Scientist: The target is a bacterial type II toxin-antitoxin system HicB family antitoxin: MLAVYQITLEIQQLPEGPYLGTSPELPGLIVQAGTAEEVVALAPGIAKDLIEVMRETGQSLPVGLEPLEHPFRVTVIVPA

The starting nanobody, numbered sequentially, is: QVQLVESGGGLVQAGGSLRLSCAASGFTSSILLMAWFRRAPGKEREFVAAIIPAVDITYYADSVKGRFTISRDHAKNTVSLQMNSLRPEDTAVYYCAAVTGSYLPGFYPRAFDYWGQGTRVTVSA

Co-folded model of the target and the binder:
């Protein structure tokens, strides 16, 4: 059975315009893109890569990394 | 020419303090993250601390939390590492590193594009 994790992605707009995404559950996950939607789209793949490097180097996964629960919630951006 | 130049290394007694600085120059892209790594004799480089300069968000390795503080200087693209309560196991060559890309998948040496030459820190018992 393949475990699927959930993380919190905190997104803020930088003073120069791009968006920055970080995660309290994965401190090494740092993503910058031109839109918040791009940050959301990129983050899962980068998080997967980070987890794989942790496993390959023998590091423990962060304790705050939780399996995906059902039901789960997603916030979506709705154009005006 | 992109350069990272560390300074402030030296010899200090256990319990003492040192302040390292890293001056960045020649970058044409904004820096996503600046970090300190260290390499003790016979060991691989390990993460010490990092800062996202645009928002001053900081990260620390567990072994240095509460003792070391990374901060951005008044000078643009310059960071400092204040090292307090130093221990002999903090003895290492300390390297400044930077990444200008769009993402970082962890605080690993391979994730960083630019490196300084290092500054030696020796903590005597």
């Amino acid at each position: 059975m393949l475990a699927v994790y959930q993380i919190t992605l905190e997104i803020q707009q930088l003073p120069e315009g791009p968006y920055l995404g970080t995660s309290p559950e994965l401190p090494g996950l740092i993503v910058q893109a031109g839109t918040a939607e791009e940050v959301v789209a990129l983050a899962p793949g980068i998080a997967k890569d980070l987890i794989e490097v942790m496993r390959e180097t023998g590091q423990s996964l962060p304790v705050g990394l939780e399996p995906l629960e059902h039901p789960f919630r997603v916030t979506v951006i709705v154009p005006a | 020419q992109v350069q990272l130049v560390e300074s402030g290394g030296g010899l200090v007694q256990a319990g003492g303090s040192l302040r390292l600085s890293c001056a960045a120059s020649g970058f044409t892209s904004s820096i996503l993250l600046m970090a300190w790594f260290r390499r003790a004799p016979g060991k691989e480089r390990e993460f010490v601390a990092a800062i996202i300069p645009a928002v001053d968000i900081t990260y620390y390795a567990d072994s240095v939390k509460g003792r070391f503080t990374i901060s951005r200087d008044h000078a643009k693209n310059t960071v400092s590492l204040q090292m307090n309560s130093l221990r002999p196991e903090d003895t290492a060559v300390y390297y400044c590193a930077a990444v200008t890309g769009s993402y970082l998948p962890g605080f690993y040496p391979r994730a960083f594009d630019y490196w300084g030459q290092g500054t030696r820190v020796t903590v005597s018992a």

All structures and binding outcomes here are computed, with no experimental backing.

Does L33S+Y59L+S102G leave the target bound more firmly than the starting nanobody does?

Colleague: No, far less firmly, by prediction. Binder L33 and Y59 originally rest against target I30, Y59 also meets target P27, and binder S102 hydrogen-bonds to target Q32, backbone to backbone. The variant cannot be placed reliably, and no single swap can be blamed.

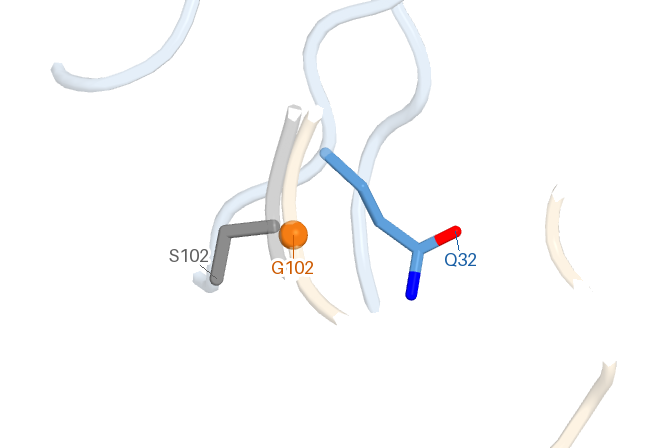
S102G beside target Q32, with the old side chain gray, the new residue orange and the target blue. Each close-up shows one of several predicted models, with close polar atoms joined by dashes; the discussion ignores those that don't recur across predictions.

Scientist: Is T100S+S102N+Y108F an improvement or a regression over the start?

Colleague: A predicted improvement, so it becomes the current lead. Binder position 100 still makes no lasting contact, and N102 keeps the backbone bond. Lacking tyrosine's hydroxyl, F108 gives up a hydrogen bond to target Q59 and meets target M54 alongside L50 and V53. Binder R110 also reaches target V53. Phenylalanine may suit this hydrophobic helix face, though its effect isn't isolated.

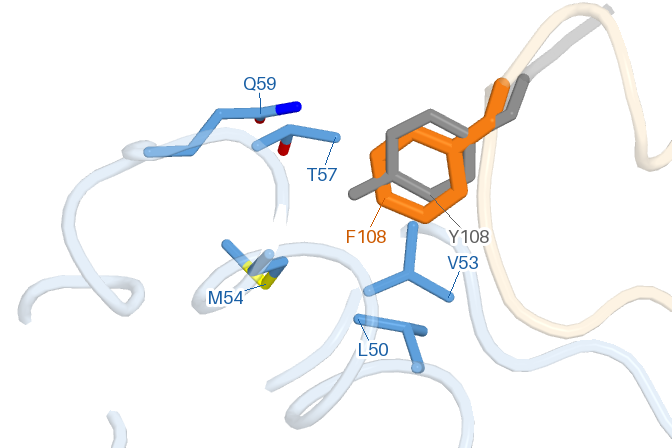
Y108F among target L50, V53, M54, T57 and Q59.

Scientist: Does F107H leave binding intact?

Colleague: No, it severely impairs predicted binding. Binder F107 covers target P27, G28 and I30, whereas the histidine variant finds no dependable placement. A smaller, more polar ring probably suits that nonpolar patch poorly.

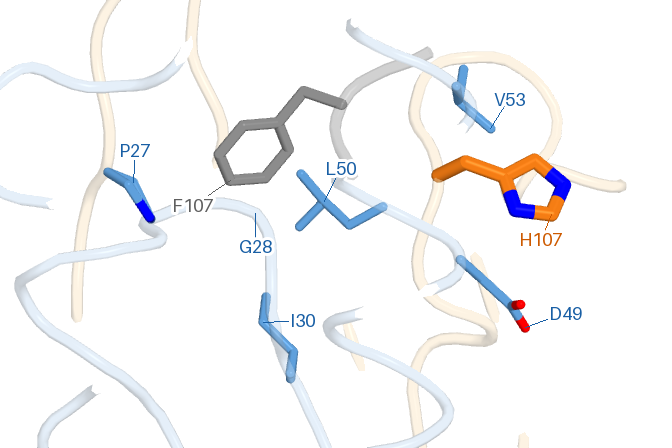
F107H laid onto the earlier design's pose, near target P27, G28 and I30.

Scientist: Is L104M going to bind worse?

Colleague: No, about equally in the prediction, so the lead keeps leucine. Both residues lie against target I30 and bond to its backbone, so flexible, hydrophobic methionine seems an adequate substitute.

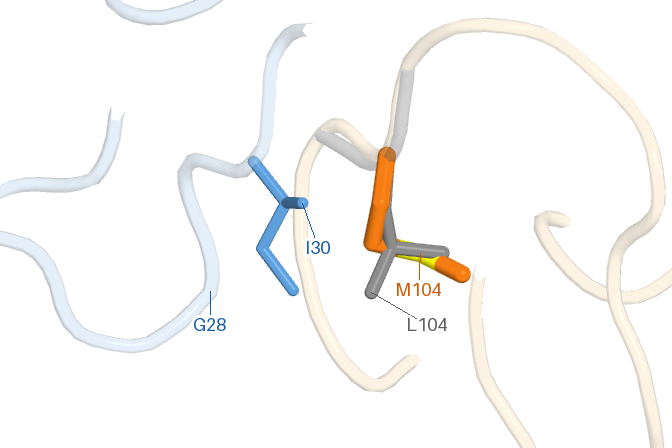
L104M beside target G28 and I30.

Scientist: I'm curious whether P105G holds the target more firmly than the current lead.

Colleague: No, the modelled hold is about as firm, and proline stays. It only grazes target G28, I46, D49 and L50, while glycine grazes just L50. Binder N102 and L104 lose their backbone bonds to the target, and the contacts don't explain why that costs so little.

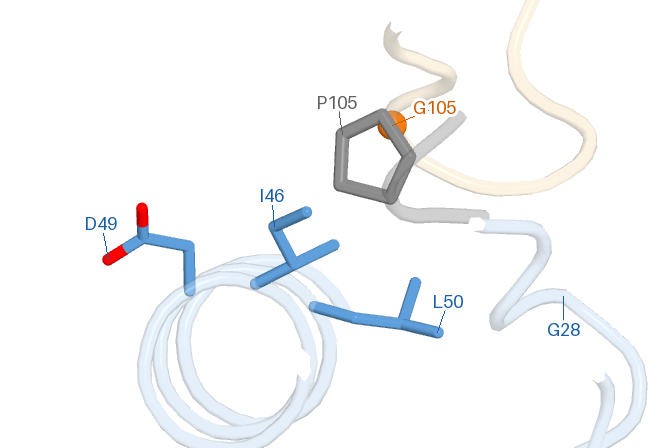
P105G near target G28, I46, D49 and L50.

Scientist: Is I52L+L104G+R110H an improvement or a regression?

Colleague: A predicted regression. Binder position 52 keeps target I30 but loses target L20, which binder V55 picks up. G104 loses the backbone bond and close packing with target I30. H110 gives up arginine's contact with target V53 and its salt bridge to target E56. Any of these losses could contribute.

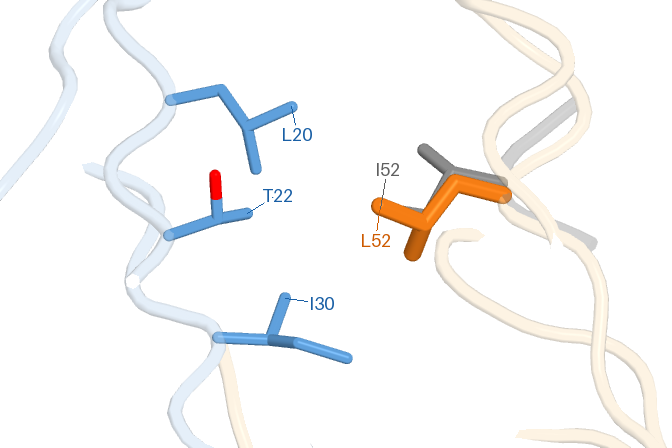
I52L beside target L20, T22 and I30.

Scientist: Does A54W leave binding intact?

Colleague: No, computed binding weakens. Alanine sits against target L14, while tryptophan instead touches and hydrogen-bonds to target E16. The large ring may not fit where the methyl group does.

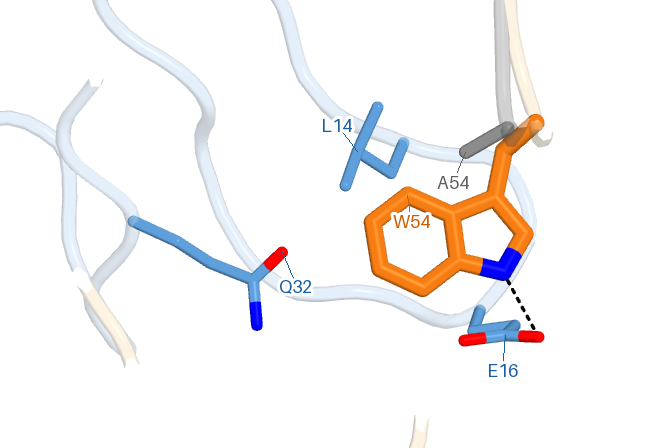
A54W near target L14, E16 and Q32.

Scientist: Will Y103I bind worse?

Colleague: No, it's expected to bind about equally, leaving the lead unchanged. Isoleucine preserves the contact with target I46, suggesting a ring is optional. Binder N102 gains contacts with target Q32, while binder F107 loses target I30.

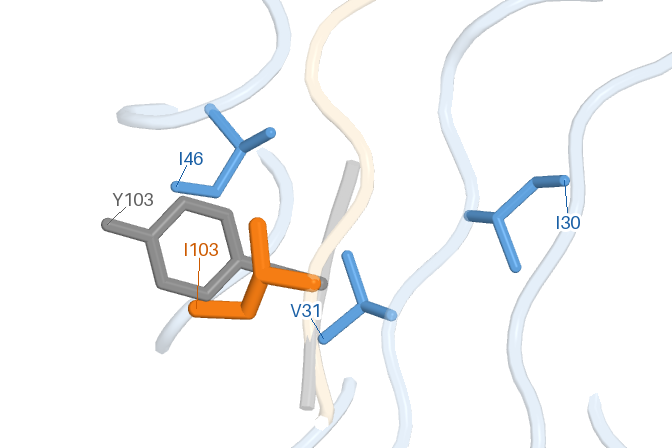
Y103I beside target I30, V31 and I46.

Scientist: Does F107S give a firmer hold?

Colleague: No, a far weaker predicted one. Phenylalanine spans target P27, G28 and I30, but with small, polar serine no convincing complex emerges. As with histidine, this suggests the patch needs a broad hydrophobic partner.

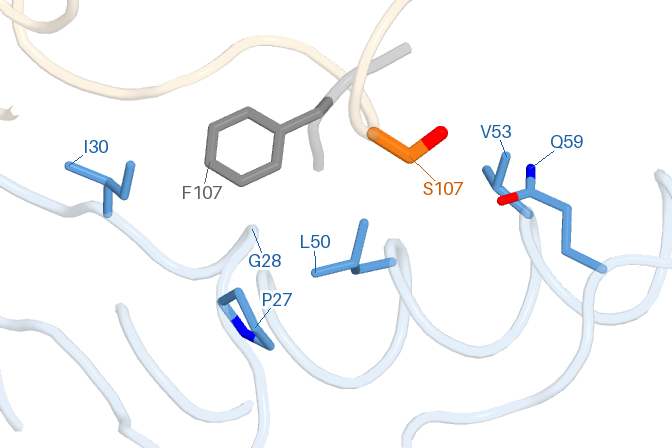
F107S near target P27, G28, I30 and L50.

Scientist: Is Y103W a step forward or back?

Colleague: Neither; predicted binding is on par, and tyrosine stays. Tryptophan also leans on target I46, so extra bulk apparently adds little. Binder R110 stops packing against target V53.

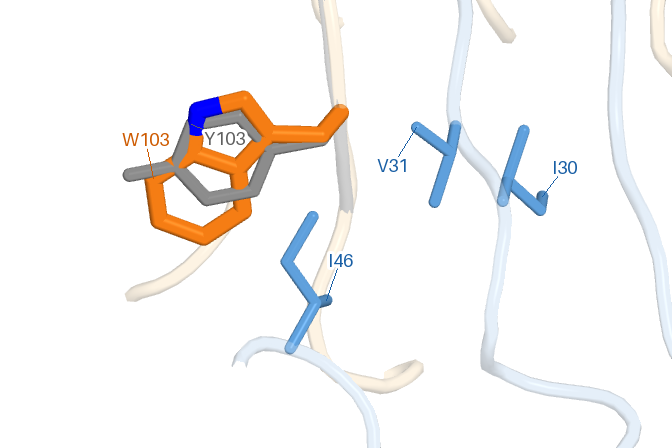
Y103W beside target I30, V31 and I46.

Scientist: Does binding survive L104V?

Colleague: Yes, and it's predicted to improve, so V104 joins the current lead. Valine keeps leucine's backbone bond and packing with target I30, so the contacts don't explain the gain. Its beta-branched shape may favor a strand-like backbone more than leucine or methionine does.

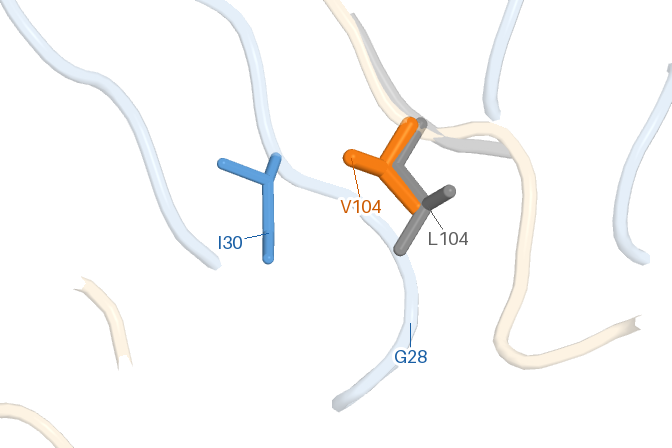
L104V beside target G28 and I30.

Scientist: Is Y59N going to bind worse than this new lead?

Colleague: Yes, worse, by prediction. The binder's tyrosine lies across target P27 and I30, whereas asparagine only brushes P27, probably being too short and polar to cover them. Contact with target L20 also passes from binder I52 to V55.

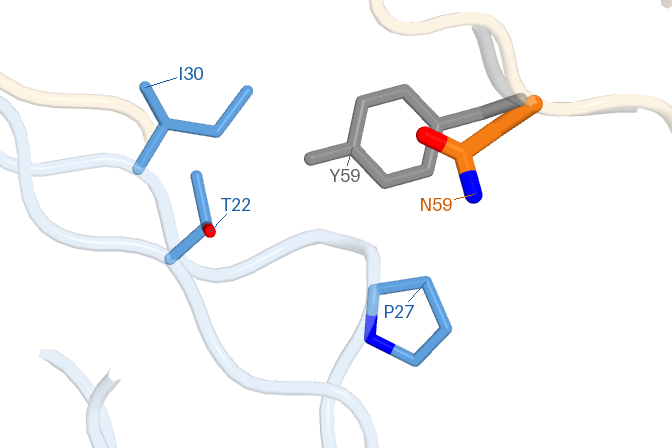
Y59N near target T22, P27 and I30.

Scientist: I wonder whether Y59R leaves the target bound more firmly.

Colleague: No, predicted binding is far weaker. Arginine touches target P27 and hydrogen-bonds to its backbone but, like asparagine, loses target I30. The new bond apparently cannot make up for replacing an aromatic ring with a charged group beside nonpolar residues.

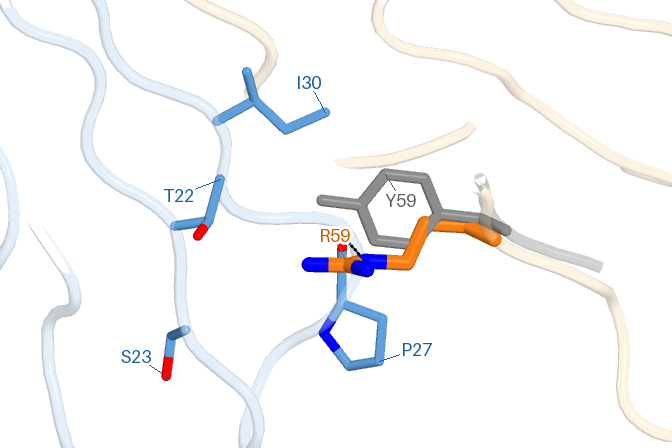
Y59R near target T22, S23, P27 and I30.

Scientist: Is P105F an improvement or a regression?

Colleague: A computed improvement, and the current lead takes F105. Proline only skims target G28, I46 and L50, while phenylalanine settles against target V53, although binder F107 loses target I30. Since glycine changes little here, the gain plausibly comes from reaching the helix with a hydrophobic ring rather than from removing proline.

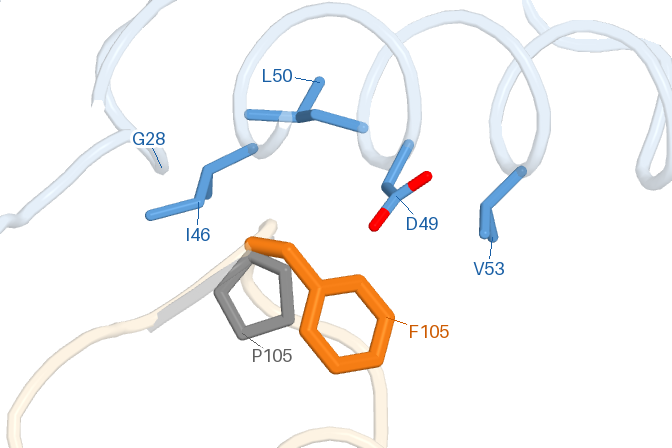
P105F near target G28, I46, D49, L50 and V53.

Scientist: Does L32N+Y103L+F107W leave binding intact?

Colleague: No, modelled binding falls sharply. Binder L32 rests on target I30 and Q32, but N32 scarcely reaches Q32. Binder position 103 shifts from target I46 to I30. W107 adds target I30 to P27 and G28, and binder F105 gains target L50. Lost hydrophobic packing or tryptophan's bulk could be responsible, but the swaps aren't separated.

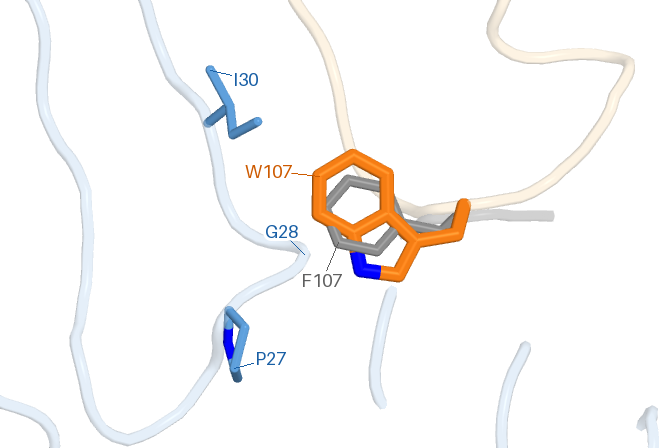
F107W beside target P27, G28 and I30.

Scientist: Will Y103I+F105G+F108L bind worse?

Colleague: Yes, predicted binding is worse. Binder I103 keeps target I46, but G105 loses target V53, and L108 merely brushes it, giving up packing against target L50, V53 and M54. Binder N102 gains contacts with target Q32, while binder R110 loses its salt bridge to target E56. Y103I alone is neutral in an earlier lead, so removing the helix-facing rings is the likelier cause.

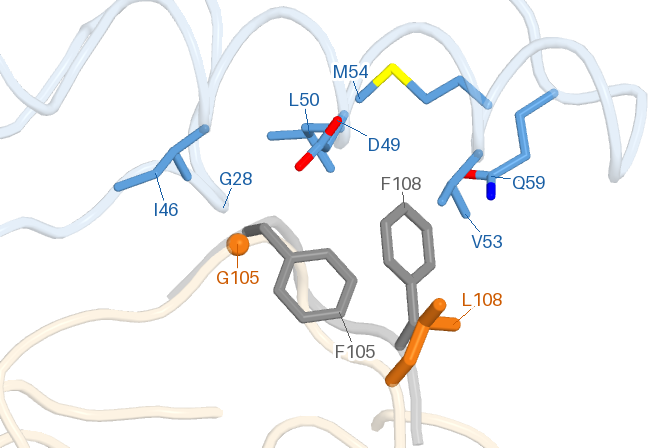
F105G+F108L near target I46, L50, V53 and M54.

Scientist: Which design comes out best overall?

Colleague: The one carrying T100S+S102N+L104V+P105F+Y108F, predicted to bind far better than the start, with a confidently modelled interface: QVQLVESGGGLVQAGGSLRLSCAASGFTSSILLMAWFRRAPGKEREFVAAIIPAVDITYYADSVKGRFTISRDHAKNTVSLQMNSLRPEDTAVYYCAAVSGNYVFGFFPRAFDYWGQGTRVTVSA

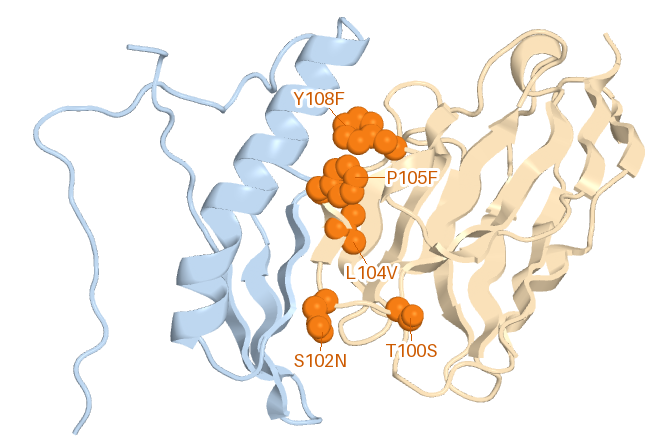
The whole final complex, with the target pale blue, the binder pale orange and side chains that differ from the start as orange spheres.

Scientist: What does this target want from a binder?

Colleague: The predictions favor hydrophobic cover around a backbone pairing. In the binder's CDR3 loop, N102, V104 and G106 bond to the backbone of target Q32, I30 and G28, with valine preferred at 104. Binder L32, L33, I52 and Y59 surround target I30, and binder F107 covers target P27 and G28. On the target helix, the favored arrangement puts binder F105 and F108 against the L50, V53 and M54 patch, with binder R110 paired to target E56. Binder position 103 accepts tyrosine, isoleucine or tryptophan against target I46.

They also favor keeping binder position 54 small and 59 aromatic. Avoid stripping the rings from 105 and 108 together and, above all, putting arginine at 59 or polar residues at 107.